# A nanobody against the toxin CcdB

Target, the bacterial toxin CcdB: MARYDVFRNAAPRGGRDTPFLLDVQADLLSSLCTRVVVPLRLASGIPRPARTLQPCFTVGGVDVVMDTPAIVGAPVGALGERVGSLAPDGAVILAAIDLLLTGA

Starting binder, a 120-residue nanobody: QVQLVESGGGLVQPGGSLRLSCAASGFTFSDRAMSWVRQAPGEGFEWVSSILTDGATYDGDSAKGRFTTSRDDAKNTLYLQMSNLQPEDTGVYYCATPTTGSRGSGYSSWGQGTQVTVSS

A model of the two together, with the target as the first chain:
Amino acid sequence: MARYDVFRNAAPRGGRDTPFLLDVQADLLSSLCTRVVVPLRLASGIPRPARTLQPCFTVGGVDVVMDTPAIVGAPVGALGERVGSLAPDGAVILAAIDLLLTGA
Amino acid sequence: QVQLVESGGGLVQPGGSLRLSCAASGFTFSDRAMSWVRQAPGEGFEWVSSILTDGATYDGDSAKGRFTTSRDDAKNTLYLQMSNLQPEDTGVYYCATPTTGSRGSGYSSWGQGTQVTVSS
Repeated sequence: MARYDVFRNAAPRGGRDTPFLLDVQADLLSSLCTRVVVPLRLASGIPRPARTLQPCFTVGGVDVVMDTPAIVGAPVGALGERVGSLAPDGAVILAAIDLLLTGA
Repeated sequence: QVQLVESGGGLVQPGGSLRLSCAASGFTFSDRAMSWVRQAPGEGFEWVSSILTDGATYDGDSAKGRFTTSRDDAKNTLYLQMSNLQPEDTGVYYCATPTTGSRGSGYSSWGQGTQVTVSS
């Protein structure tokens, strides 16, 4: 697994409204038993996403919002199948995280 | 090379039903999310639905409650069961392989489309 990989959400209560989890953990730290992930929520669940903080993506034809304030450490077992990568969007993803953590 | 071939379109009266099929080849169908997209005369493309590799479906506003998307991975076939069709549903229906990326990402492959006409 690599930074910016997108996984199906395997958590028992997280599937329908949060179909995916975005891995934002640095690859250097891949030996840990947890990953820092950001939920990718259905766009209908966040109809007015905050500019910069909550960027929008499409994963497998499903429109989602990166819910950056819900960033969390997840056990590796909560990650389902890898469904793709948002690595080309890394700058947008990092800008959202930087805003969350530093207030840019 | 990826091939997607839609079928099942036709002329139907308002309130009627159609079942569209999309035969896929040239890639591992069971590993890909799939989408239905339509284009009405003189308009842009409208997302109809998507289905993930685990069978979960997500529907656009125009499709919800009336259309059911399914897949048969053994037959490499995507389906769209349409019911209660209205004249506004008239258009060309395509199956497509969606991309992953920033919002507004397109589709990597498209079929040739099948015409659906809803007219009294």

The site centers on the target's strand from C56 to V59 and the turn that follows at G60 and G61, flanked by residues including R8, F20, L42, V62 and L86. Numbering runs sequentially along each chain rather than following an antibody scheme.

All complexes here are predicted structures, and effects on binding are judged by computation, not measured. Each variant is compared with the template, the best design up to that point. Mutations are always in the binder.

## CDR2 and CDR3 along the target's strands

What happens when Y58→L is combined with S102→N?

The predicted effect is strongly negative. In the template, binder Y58 in CDR2 rests against target L42 and V62, while S102 in CDR3 only grazes the target. The variant has no reliable modelled pose. Leucine may cover that hydrophobic patch less well than a ring, but either mutation could be responsible.

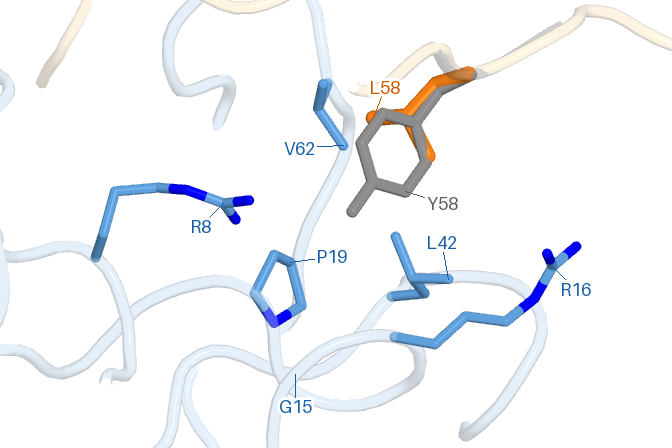
Y58→L near target L42 and V62, overlaid on the template's pose, with the old side chain gray, the new one orange and target residues blue. These views use one predicted model apiece and draw its polar contacts as dashes; the text follows the consensus of the predictions, so the two can differ.

How do D54→E and G101→N fare together?

This variant is a much poorer predicted binder. Binder D54 in CDR2 normally forms a salt bridge with target R8, and G101 in CDR3 makes a backbone-to-backbone hydrogen bond with target T58. With both changed, the complex cannot be modelled with confidence, and their effects cannot be separated.

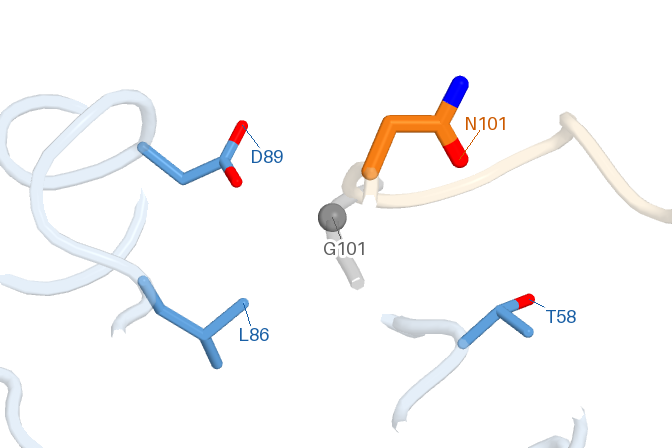
G101→N beside target T58, L86 and D89.

What does D54→E do alone?

It is predicted to impair binding severely, again leaving the pose uncertain. Glutamate keeps the negative charge that pairs with target R8 but is one methylene longer. The position therefore seems to need a particular reach as well as a charge.

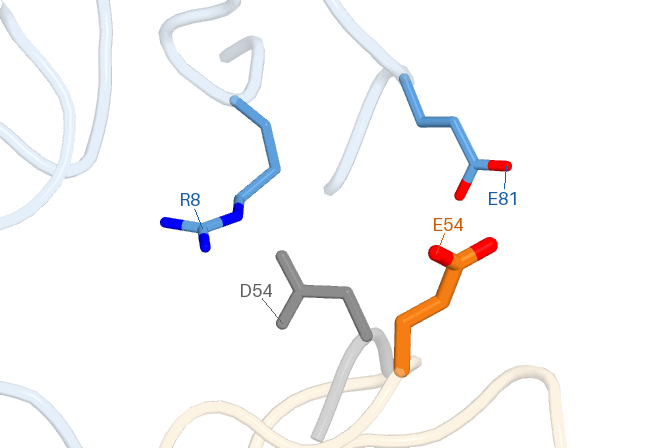
D54→E near target R8 and E81, overlaid on the template's pose.

And G101→T alone?

The predicted effect is negative. Threonine only brushes target T58, L86 and D89, and the backbone bond to T58 disappears. Binder T100 also loses its hydrogen bond to target G60, and R103 its packing on target C56, although binder Y58 gains contacts with target G15 and P19. A branched side chain probably keeps CDR3 from lying against the strand as glycine allows.

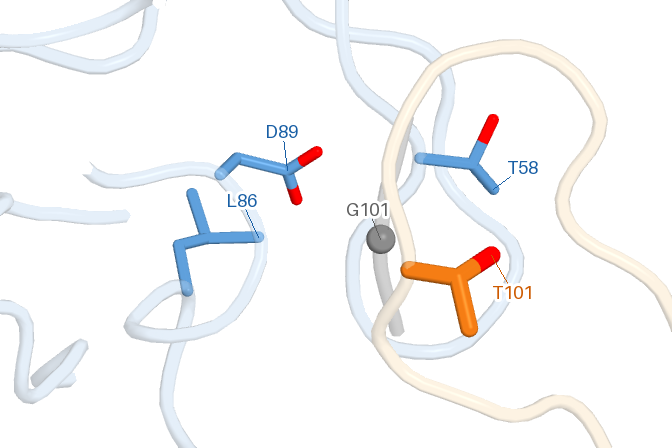
G101→T with target T58, L86 and D89.

What if Y58→L is paired with T100→S?

Predicted binding falls sharply, and no dependable pose emerges. Besides removing the ring at binder position 58, this takes a methyl group from T100, which packs against target V59 and L86 and hydrogen-bonds to the G60 backbone. Y58→L is suspect after appearing in two poorer variants, but neither isolates it.

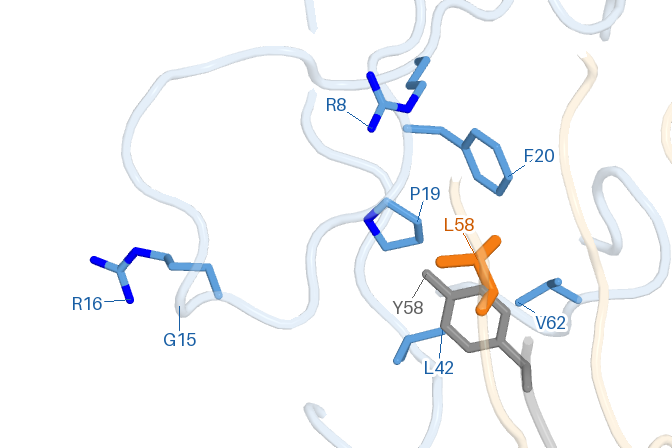
Y58→L among target P19, F20, L42 and V62.

## CDR3 beside target C56

How does reversing a charge with R103→E affect the design?

It is predicted to impair binding. Glutamate keeps the backbone hydrogen bond to target C56 but loses arginine's packing against that residue. It also brings a negative charge near target D63, which plausibly adds to the cost.

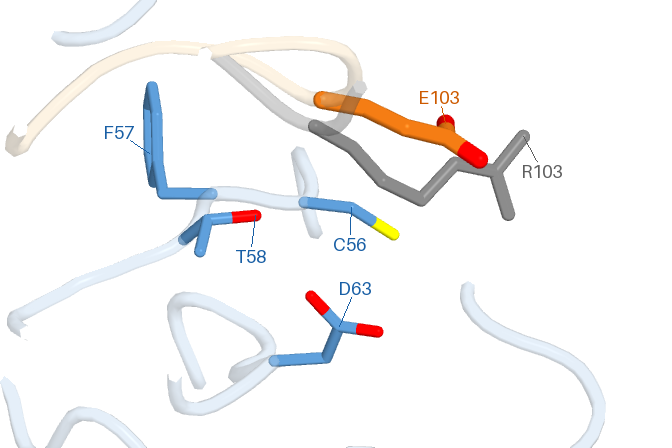
R103→E with target C56, F57, T58 and D63.

What about S102→R, one position earlier?

This mutation is predicted to improve binding, and the variant becomes the template. Serine made only glancing contact with target C56, F57, T58 and D89, whereas arginine packs against F57, D89 and V92. Its long side chain likely covers surface that serine could not reach, and its positive charge should suit the acidic D89.

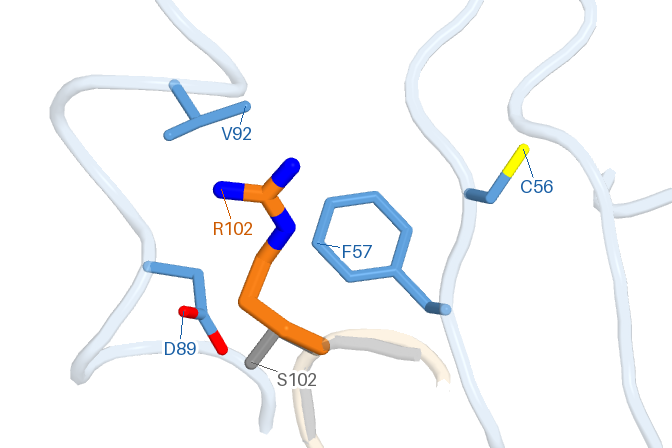
S102→R with target C56, F57, D89 and V92.

## CDR1 and CDR2 around the target's glycine turn

What follows from D54→G?

The variant is a poorer predicted binder. The salt bridge to target R8 vanishes, leaving only a faint contact with target E81. Binder W47 and S50 lose their hydrogen bonds to the target G61 backbone, while L52 and Y58 gain packing on target G60 and F20, respectively. Aspartate appears to help position CDR2 as a whole.

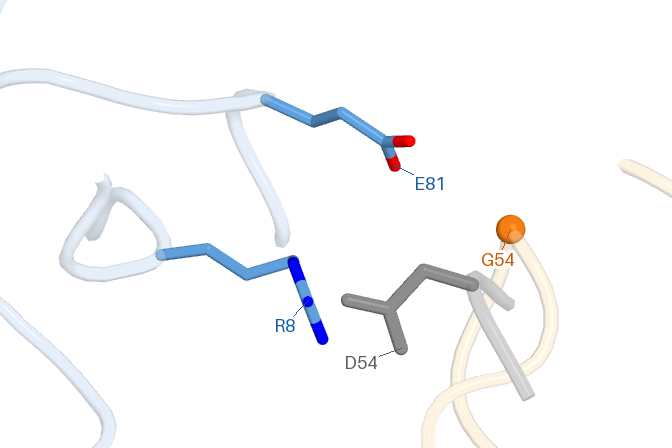
D54→G near target R8 and E81.

How does the pair S35→L and T53→N perform?

The predicted effect is negative and large. Binder position 53 in CDR2 still hydrogen-bonds to target E81. Position 35 in CDR1, which lightly touched target G60 and G61, now grazes only G61. Binder L52 gains packing on G60, but T100 loses its hydrogen bond there. Leucine may disturb the fit around the turn, though these modest shifts neither explain so large a drop nor single out one mutation.

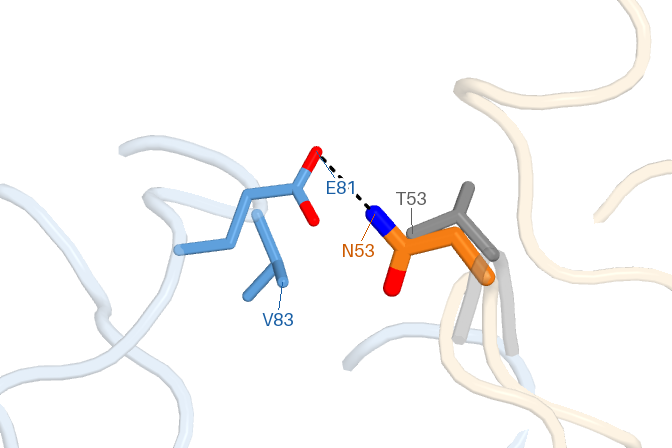
T53→N with target E81 and V83.

What is the effect of S35→E by itself?

It is predicted to impair binding greatly, and the nanobody can no longer be placed reliably. Serine sits at the edge of contact with target G60 and G61. Glutamate is larger and charged, and this glycine turn probably offers it neither room nor a charge partner.

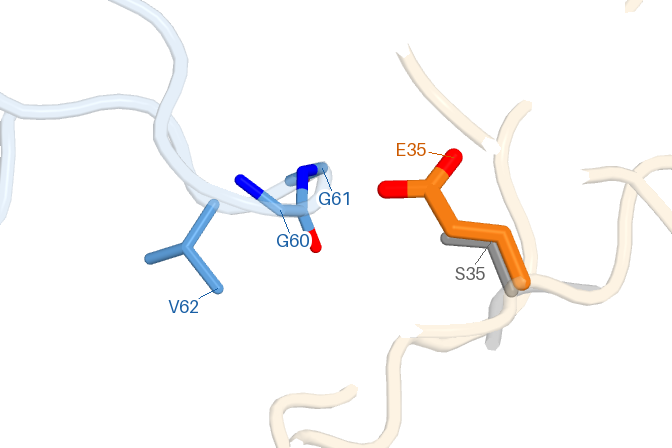
S35→E near target G60, G61 and V62.

What does the larger side chain of L52→W do?

It gives a far poorer predicted binder. Leucine in CDR2 packs against target R8 and F20; tryptophan keeps F20, leaves R8 and reaches V59, G60 and V83. Binder W47 and T99 gain contacts around the turn, but A33, S50 and Y58 lose packing on target G60, G61 and L42, respectively. The bulky ring seems to win its contacts by displacing its neighbors.

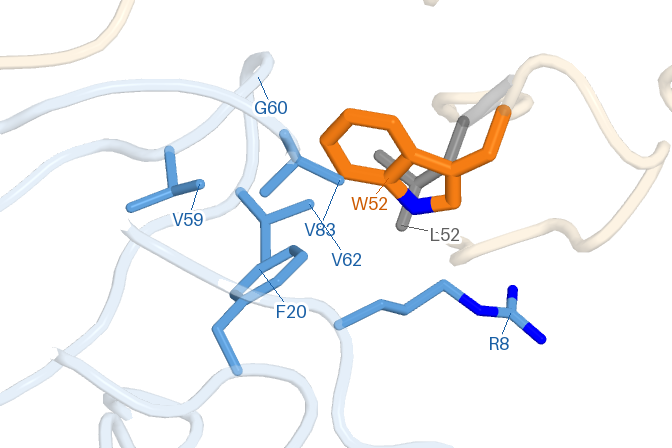
L52→W among target R8, F20, V59, G60 and V83.

## Side chains facing target F20, V59 and V62

How does T100→Y change things?

Predicted binding is much worse. Tyrosine still packs on target V59 and extends to G60, V83 and G84, but loses L86. The hydrogen bond to the target G60 backbone gives way to one with the V83 backbone. That exchange suggests that holding the turn matters more than reaching additional surface.

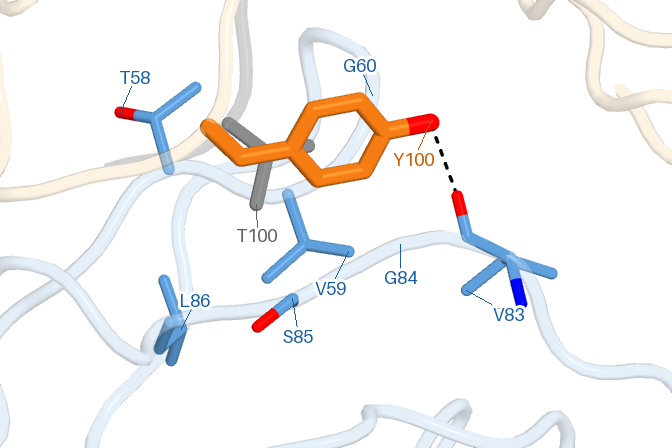
T100→Y with target V59, G60, V83, G84 and L86.

What about the smaller side chain of L52→V?

The predicted effect is strongly negative. Valine retains contact with target F20 but no longer packs against R8. Since tryptophan also lost R8, leucine's size and shape appear suited to touching both.

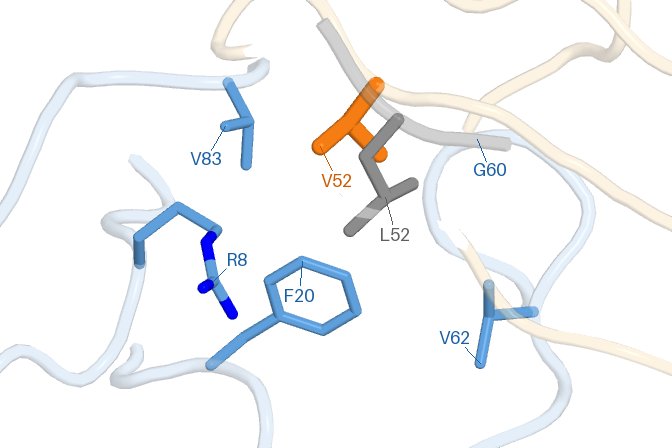
L52→V near target R8 and F20.

What comes of combining Y58→F and T100→N?

The variant is a better predicted binder and becomes the template, retaining R102. In the previous template, binder Y58 hydrogen-bonded to target R8 and packed against R16, P19, L42 and V62. Phenylalanine gives up R8 and R16 but keeps the three hydrophobic partners.

Binder N100 preserves the packing on target V59 and the hydrogen bond to G60, while losing L86. Binder L52 gains contact with G60. The pair may seat the nanobody more comfortably, but the contacts do not clearly explain the gain, and neither mutation can be credited alone.

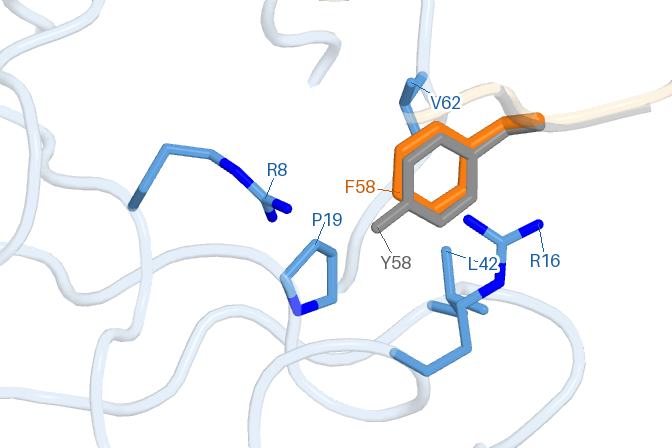
Y58→F with target R8, R16, P19, L42 and V62.

## The target's backbone from T58 to G61

How does this template respond to G101→Y?

The mutation is predicted to impair binding heavily, with no trustworthy pose. Binder G101 lies close enough to target T58 for their backbones to hydrogen-bond, an arrangement that likely leaves little space for a ring.

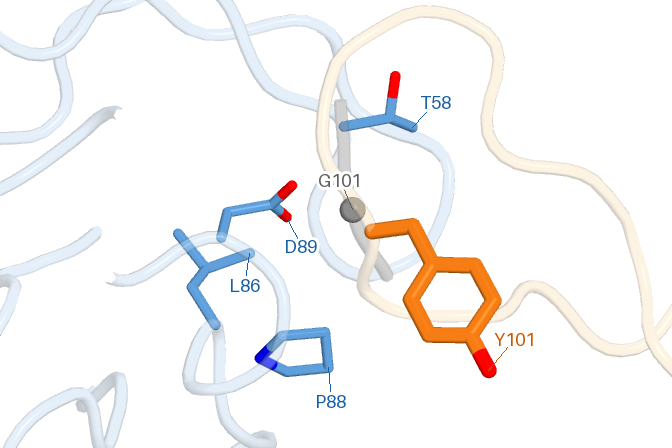
G101→Y near target T58, L86, P88 and D89.

And to G101→I?

This too is a far poorer predicted binder whose pose is uncertain. Isoleucine, like threonine, branches right next to the backbone. With polar, aromatic and aliphatic replacements all faring worse, glycine's small size or backbone freedom is probably what allows the pairing with target T58.

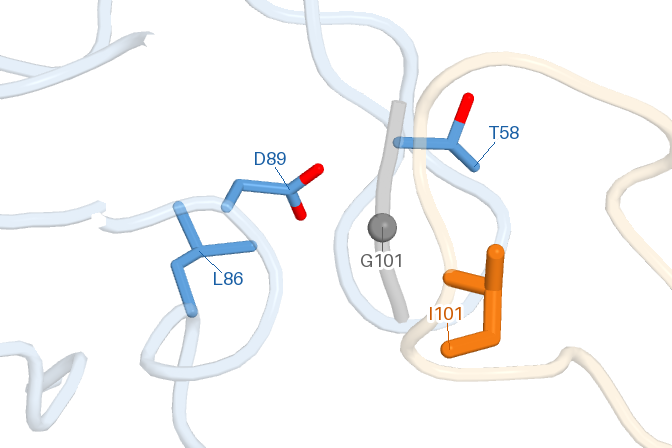
G101→I near target T58, L86 and D89.

What happens with S35→F and L52→I together?

The predicted effect is sharply negative, and the model settles on no convincing complex. Phenylalanine adds bulk near target G60 and G61. Isoleucine moves the branch point of a side chain that packs against target R8, F20 and G60 in the template. Either change could spoil the fit.

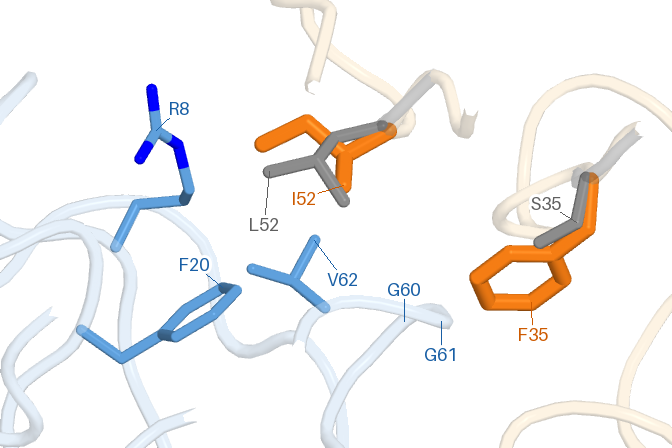
S35→F and L52→I near target R8, F20, G60 and G61, overlaid on the template's pose.

What does S35→W do alone?

It is predicted to impair binding drastically, and its pose is unreliable. Every variant with a larger residue at binder position 35 fares much worse, whether that residue is charged or hydrophobic. Serine's light contact with target G60 and G61 thus seems to mark a tight space rather than a gap to fill.

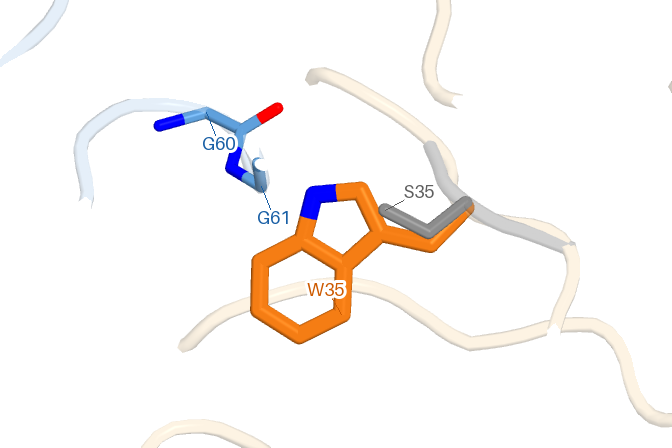
S35→W near target G60 and G61, overlaid on the template's pose.

## What CcdB asks of a binder

The best design carries Y58→F, T100→N and S102→R. It is a far better predicted binder than the starting nanobody, and its interface is modelled with confidence.

Final sequence: QVQLVESGGGLVQPGGSLRLSCAASGFTFSDRAMSWVRQAPGEGFEWVSSILTDGATFDGDSAKGRFTTSRDDAKNTLYLQMSNLQPEDTGVYYCATPTNGRRGSGYSSWGQGTQVTVSS

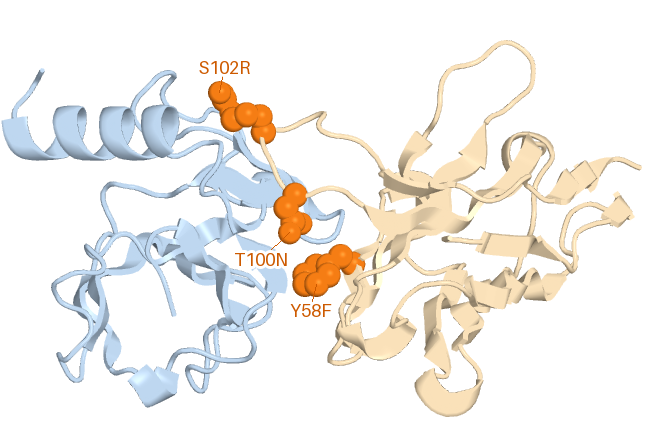
The final complex, with the target pale blue, the binder pale orange and the side chains that differ from the start shown as orange spheres.

The predictions favor a close fit around the target's G60–G61 turn. Binder W47, S50 and N100 hydrogen-bond to its backbone, while A33, L52 and P98 pack against it. Small serine suits binder position 35, and a compact polar residue that keeps the G60 bond, asparagine or threonine, suits position 100.

In CDR3, they favor glycine at 101 for backbone pairing with target T58, followed by two arginines. In the final model, binder R102 covers target F57, D89 and V92, both arginines hydrogen-bond to the C56 backbone, and R103 forms a salt bridge with target D63.

In CDR2, they favor leucine at 52 against target R8 and F20, and aspartate at 54 for the salt bridge to R8. An aromatic ring at 58, over target P19, L42 and V62, also appears preferable, though that position is never varied alone.

The changes to avoid, by these predictions, are added bulk at binder position 35, a side chain at 101, large rings at 52 or 100, a shorter residue at 52, a longer or missing acid at 54, and a negative charge at 103.